# Side-chain replacements in a minibinder against a Spiroplasma hydrolase

The target was an SGNH/GDSL hydrolase family protein from Spiroplasma.

Target sequence: MKSLIKQHSDFYNDDLVFINIGTNDLMWIIDHNITDIDNAINKIINKLDEDLTELINKNIKKIVITNIADMGLIPNYKETINQQPMTNLVNKFNLKLTEEIKKANKNFEKTNIKEYDVFSKFNKLFEQFKNRGSQYQDSNASKIDINTLRTCLKSFRE

Starting binder sequence: MKRRLRVLTRDLSDKQRKLLLALAAMIRKDFNIDDLHDDSDDSPDYRRRAATIYRTGTTVILIFV

Structure prediction before any mutation:
């Protein structure tokens, strides 16, 4: 399968590129009871390294790699036998991801690679939603992005 | 200067799409991005539509896989 990065020629070197990788792969691992977790995580990390190399070959200077939200909290896994296995898998992946970002910054001196901590941000929003009960109303249009996020989190609960 | 968040993805399930929307909202808030633009492969003319995105400012691109 050809990379999305190879299929798009309109990357410019001053663009800010976020990469979120592994959400589908981690769901696959849990849903199919994959047992060799270390090998499965390494395959995802190798895909990330390929994507980074392609962006660097296109002279991208600013890359942000996101980690993965605690998918043990989404309805597919929350309050099921797979909740804790999914949370454990995400935590293990996120640790490996942090290590890989450190290596990438040493290897690609001319490219600034940063991590964006979605795991912590998702947990804060989930706790805020829980503390305000099952109903939440947003008060104005200047918070449209917040409304979209809260609606998405609420639909995950359902 | 207005910035937009350009999203590149393919083959999303409904669950993955909901995660993508939550992530995009977080990024737009934290990086003060005013608009969202979906350039996913779901469109037959995605390459031509991507080429019509103006480069009058720095673009923010989210690759979700």
């Amino acid at each position: 399968m050809k990379s999305l990065i190879k299929q798009h020629s309109d990357f410019y070197n001053d663009d800010l590129v976020f990469i979120n990788i592994g959400t589908n792969d981690l769901m696959w691992i849990i849903d199919h009871n994959i047992t060799d977790i270390d090998n499965a995580i390494n395959k995802i990390i190798n895909k990330l390294d390929e994507d980074l190399t392609e962006l660097i070959n296109k002279n991208i200077k600013k890359i942000v790699i996101t980690n993965i939200a605690d998918m043990g909290l989404i309805p597919n896994y929350k309050e099921t036998i797979n909740q804790q296995p999914m949370t454990n898998l995400v935590n293990k992946f996120n640790l490996k991801l942090t290590e890989e970002i450190k290596k990438a910054n040493k290897n690609f001196e001319k490219t600034n690679i940063k991590e964006y901590d979605v795991f912590s941000k998702f947990n804060k929003l989930f706790e805020q939603f829980k503390n305000r009960g099952s109903q939440y109303q947003d008060s104005n249009a200047s918070k449209i992005d917040i409304n979209t996020l809260r609606t998405c989190l609420k639909s995950f609960r359902e | 200067m207005k910035r937009r968040l350009r999203v590149l993805t393919r083959d999303l399930s409904d669950k993955q799409r909901k995660l993508l929307l939550a992530l995009a909202a977080m990024i737009r808030k934290d990086f003060n991005i005013d608009d969202l633009h979906d350039d996913s492969d779901d469109s037959p003319d995605y390459r031509r539509r991507a080429a019509t995105i103006y480069r009058t400012g720095t673009t923010v691109i989210l690759i979700f896989v």

All structures and outcomes below came from computational prediction rather than measurement, and real binding may differ.

## Step 1: K18R, Y54R and V65N

The binder's helical K18 lay against target S155 and F156, and Y54 had no lasting contact. V65, ending the third strand, touched target I21 and paired with the backbone of N20 and G22. For predicted binding, the replacements were neutral and were not kept. N65 preserved the pairing and met target L4, while R18 only grazed the target and R54 stayed free.

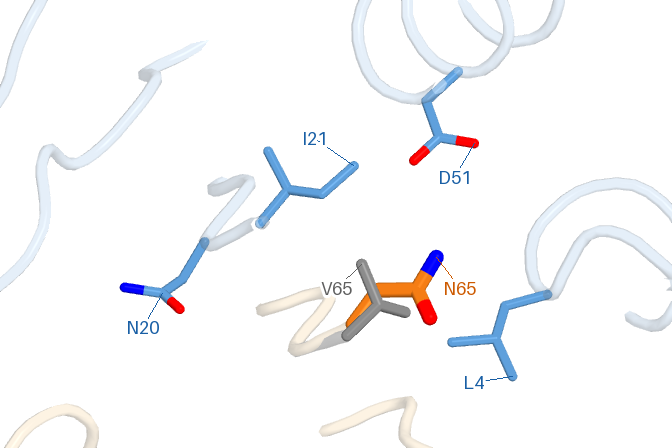
V65N near target L4, N20, I21 and D51, with the old side chain gray, the new one orange and target residues blue. Throughout, dashed lines are the polar contacts of just the one model drawn; only those that persist from model to model count as bonds in the text.

## Step 2: L19Q

L19, in the binder's first helix, rested on target M71 and F156. The replacement greatly weakened predicted affinity and was dropped. No reliable pose emerged, probably because a polar amide suited these nonpolar neighbors poorly.

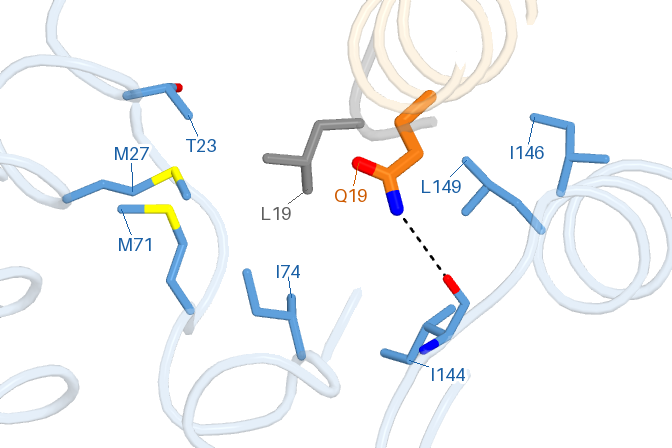
L19Q with target T23, M27, M71, I74 and nearby residues.

## Step 3: K18R and Y54R

This pair again replaced the binder's K18, beside target S155 and F156, and its unengaged Y54. The variant was predicted to bind much as before and was set aside. Neither arginine held a steady contact, suggesting that the lysine's packing mattered little.

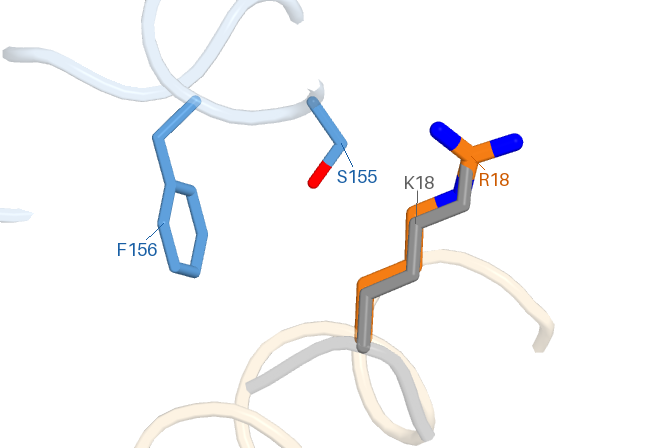
K18R with target S155 and F156.

## Step 4: L8F and A25R

L8, on the binder's first strand, touched target H8 and F11, while the helical A25 faced target L149. Predicted affinity worsened, and the starting design remained the running best. The complex could not be modelled with confidence. Either larger side chain may have crowded the interface.

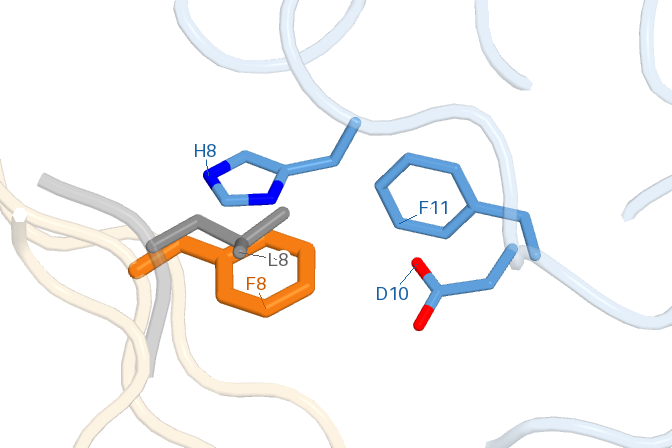
L8F with target H8, D10 and F11.

## Step 5: T9H and Y54R

The binder's loop residue T9 only brushed target L4, and Y54, in the second helix, had no stable partner. Together the replacements were beneficial for predicted binding, and the variant became the running best. H9 and R54 engaged the target no more than their predecessors, although binder R6 and R10 gained hydrogen bonds to the backbone of target D10 and K2, respectively. Contacts at the replaced positions did not explain the gain.

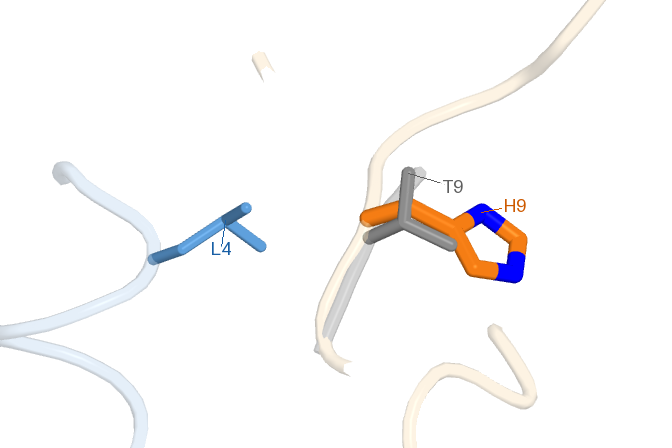
T9H with target L4.

## Step 6: L19M and L62I

Binder L19 now lay against target M71, I74 and F156, and L62, in the third strand, against target F18. The pair left predicted affinity about the same and was not retained. M19 kept only target I74, and I62 scarcely reached F18. Set beside glutamine, methionine's tolerance suggested that position 19 mainly needed nonpolar character.

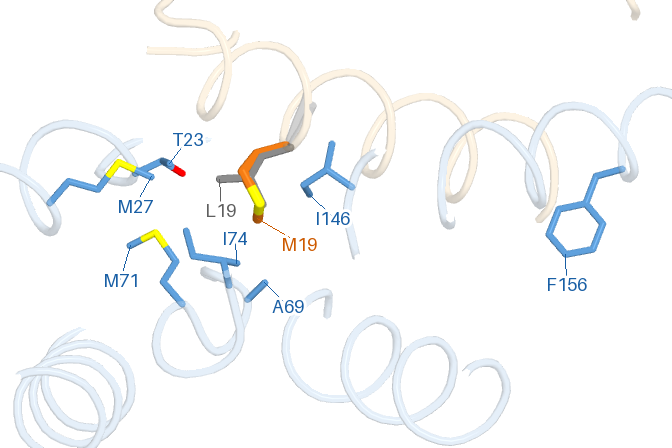
L19M with target M71, I74, F156 and nearby residues.

## Step 7: D30S

D30, in the binder's first helix, leaned on and hydrogen-bonded to target Y116 and formed a salt bridge with target K121. With serine, the binder was predicted to hold more loosely, so aspartate stayed. S30 kept the hydrogen bond but lost the packing and the salt bridge, which probably accounted for the decline.

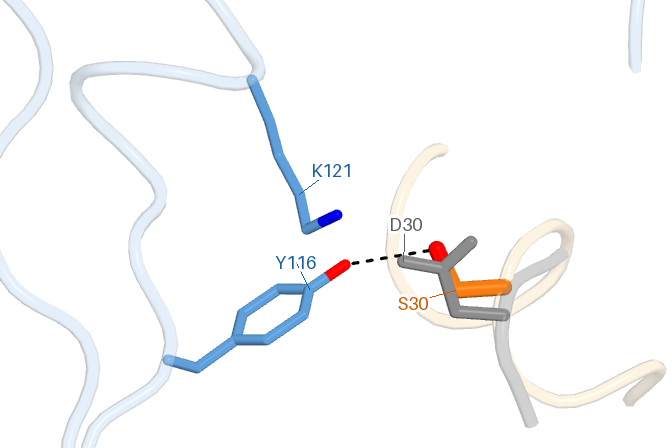
D30S with target Y116 and K121.

## Step 8: A22M and R28K

In the same binder helix, A22 made glancing contact with target L149 and C152, and R28 with target D145. Predicted affinity was roughly maintained, and the running best stood. M22 reached target F122, C152 and F156, and K28 formed a salt bridge with D145. Added contacts thus did not guarantee a better prediction.

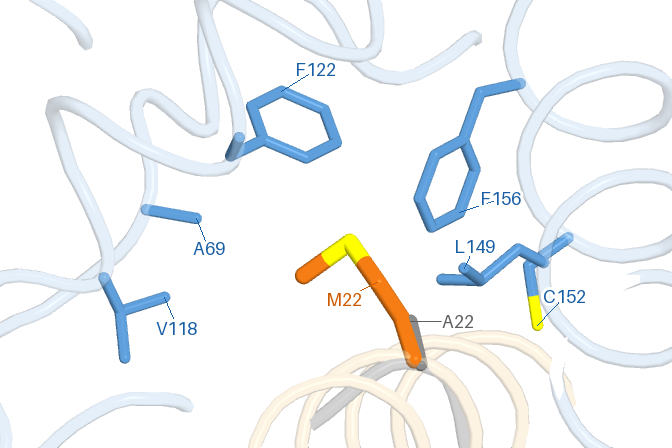
A22M with target F122, L149, C152, F156 and nearby residues.

## Step 9: M26L, K29R and V65N

Binder M26 lay among target Y116, K121, F122, L125 and L149, with a backbone hydrogen bond to Y116. Binder K29 touched and hydrogen-bonded to target D145, and V65 still met target I21. In terms of predicted binding the combination was beneficial, and it became the running best.

L26 retained target Y116, K121 and F122. R29 extended across target L125, I144 and L149 and formed a salt bridge with D138, while N65 hydrogen-bonded to target D51. Arginine's long, charge-tipped side chain plausibly suited this mixed surface, but no replacement could be credited alone, and V65N had brought no evident gain in step 1.

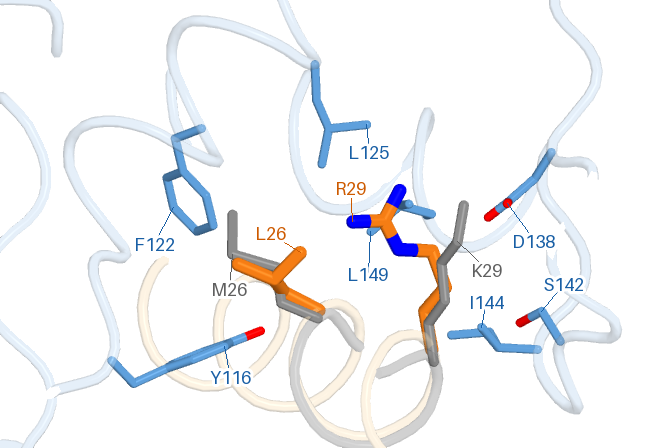
M26L and K29R with target Y116, F122, L125, D138, I144, L149 and a neighboring residue.

## Step 10: R29D and F31V

Binder R29 held its salt bridge with target D138, and F31 rested on target L16, F18 and Y116. The replacements sharply weakened predicted affinity and were discarded. No dependable pose was found. Aspartate may have repelled target D138, and valine may have been too small for the aromatic patch.

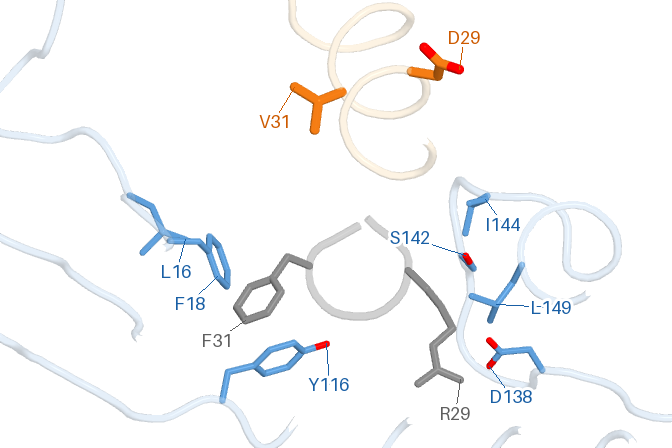
R29D and F31V laid onto the earlier pose, with target L16, F18, Y116, D138 and nearby residues.

## Step 11: L8M, I33V and I63F

Binder L8 touched target H8 and F11, and the loop residue I33 grazed target K143. I63, in the third strand, lay among target L4, I5, F11, V17 and L55. The variant was expected to bind less tightly and was not kept. M8 lost target F11, V33 had no steady partner, and F63 lost target L55 while preserving its backbone pairing. Binder N65 also lost its bond to target D51. Poorer packing was a plausible cause, though no single replacement could be blamed.

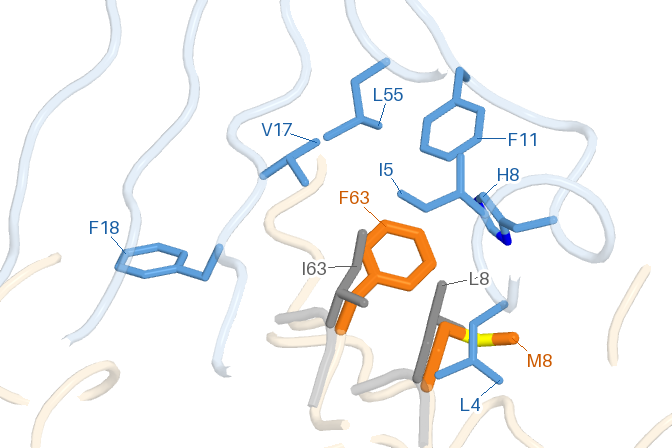
I63F and L8M with target L4, I5, H8, F11, V17, F18 and L55.

## Step 12: I61M

I61, in the binder's third strand, touched target F11 and D15 and paired with the backbone of L16 and F18. Predicted affinity worsened markedly, leaving the running best unchanged. M61 preserved the pairing but traded target D15 for V17, and a few contacts elsewhere lapsed. A flexible side chain may have steadied the strand less well, but these modest shifts did not explain so large a loss.

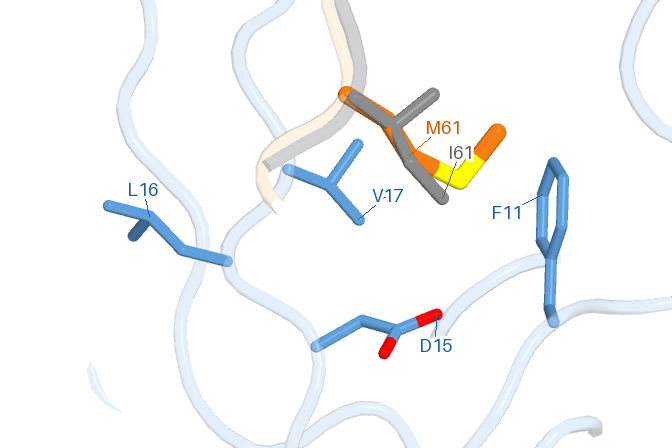
I61M with target F11, D15, L16 and V17.

## Step 13: R28W and F31M

Binder R28 lay against target I144, and F31 against target L16, F18 and Y116. For predicted binding, the pair was strongly detrimental and was dropped. The pose became uncertain. Losing the ring at position 31 may have mattered, as may the bulk of tryptophan.

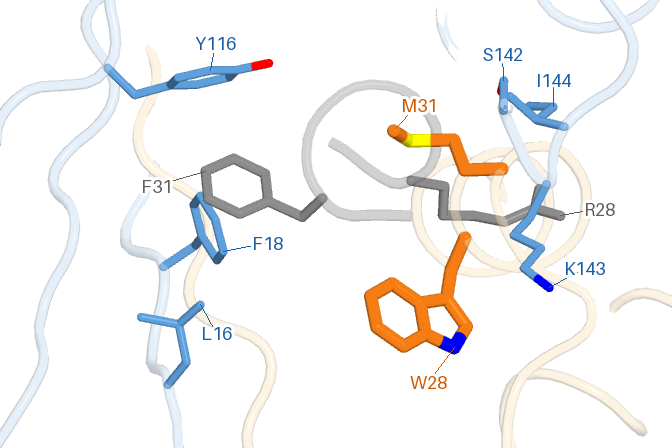
F31M and R28W laid onto the earlier pose, with target L16, F18, Y116, I144 and nearby residues.

## Step 14: K15L, L26E and D34Y

Binder K15 touched target N76, L26 sat against target Y116, K121 and F122, and the loop residue D34 formed a salt bridge with target K143. These replacements greatly reduced predicted affinity and were not carried forward. No trustworthy pose remained. Burying glutamate among aromatic rings was a likely cost, although D34Y also removed a charge pair.

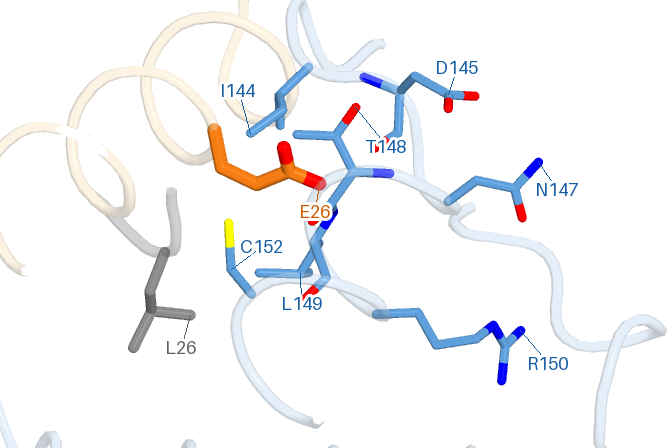
L26E laid onto the earlier pose, with target I144, D145, L149, C152 and nearby residues.

## Step 15: I61Y

Binder I61 still lay against target F11 and D15 within the paired strand. With tyrosine, the binder was predicted to hold more tightly, and this variant became the running best. Y61 kept those contacts and the backbone pairing, added packing against target H8 and V17, and hydrogen-bonded to H8. A rigid ring with a polar tip probably fitted this partly polar site in a way that methionine could not.

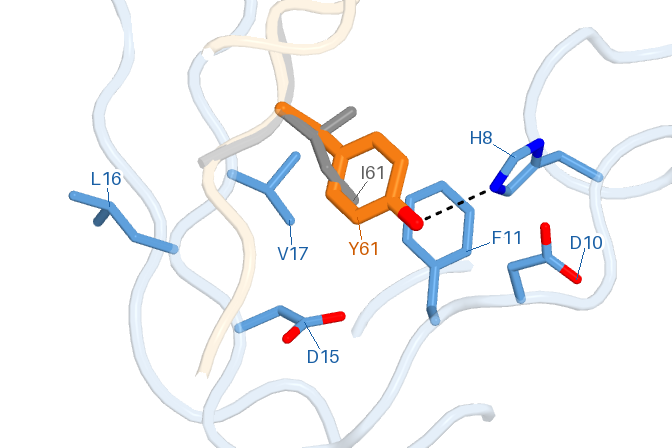
I61Y with target H8, D10, F11, D15, L16 and V17.

## Step 16: L19Q, F31Y and D41E

Binder L19 touched target T23 and F156, F31 touched target F18 and Y116, and the loop residue D41 had no regular partner. Predicted affinity fell steeply, and the running best stood. No pose was reliable. L19Q alone had behaved similarly in step 2 and could have sufficed, leaving the other replacements unresolved.

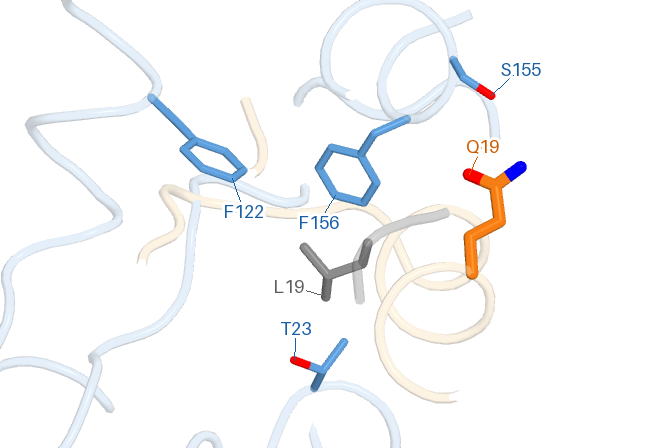
L19Q laid onto the earlier pose, with target T23, F122, S155 and F156.

## The final design

The best design overall came from step 15 and carried T9H, M26L, K29R, Y54R, I61Y and V65N. Its predicted binding was far better than the starting design's, with a confidently modelled interface. In that model, binder R54 had formed a salt bridge with target D15, while R29 kept its packing on target L125 and L149 without the bridge to D138.

Final binder sequence: MKRRLRVLHRDLSDKQRKLLLALAALIRRDFNIDDLHDDSDDSPDYRRRAATIRRTGTTVYLIFN

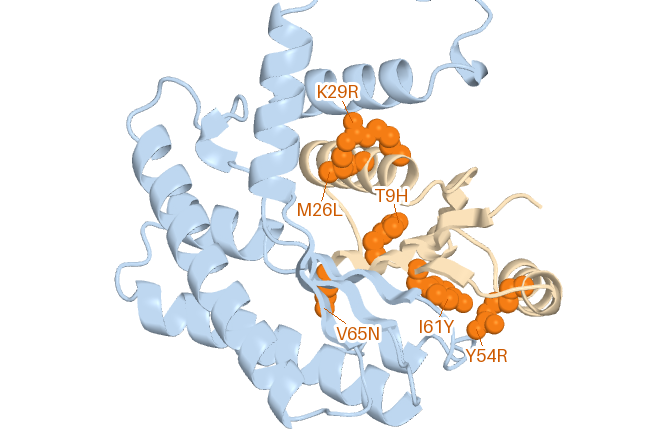
The final complex, with the target pale blue, the binder pale orange and the side chains that differ from the start as orange spheres.

## What the target wanted from a binder

The predictions favored a binder strand paired with target L16, F18 and N20, alongside a helix covering the target's nonpolar surface. On the strand, they favored tyrosine at position 61, reaching target H8, and retained isoleucine at 63 and asparagine at 65, near target D51. On the helix, they favored nonpolar residues at 19 and 26 and aspartate at 30, opposite target Y116 and K121. Arginine at 29 and phenylalanine at 31 also belonged to the preferred design, though neither was tested in isolation.

The clearest replacements to avoid were glutamine at binder position 19, serine at 30 and methionine at 61. More tentatively, the predictions argued against acidic residues at 26 or 29, a large charged residue at 25, and replacing L8 or F31.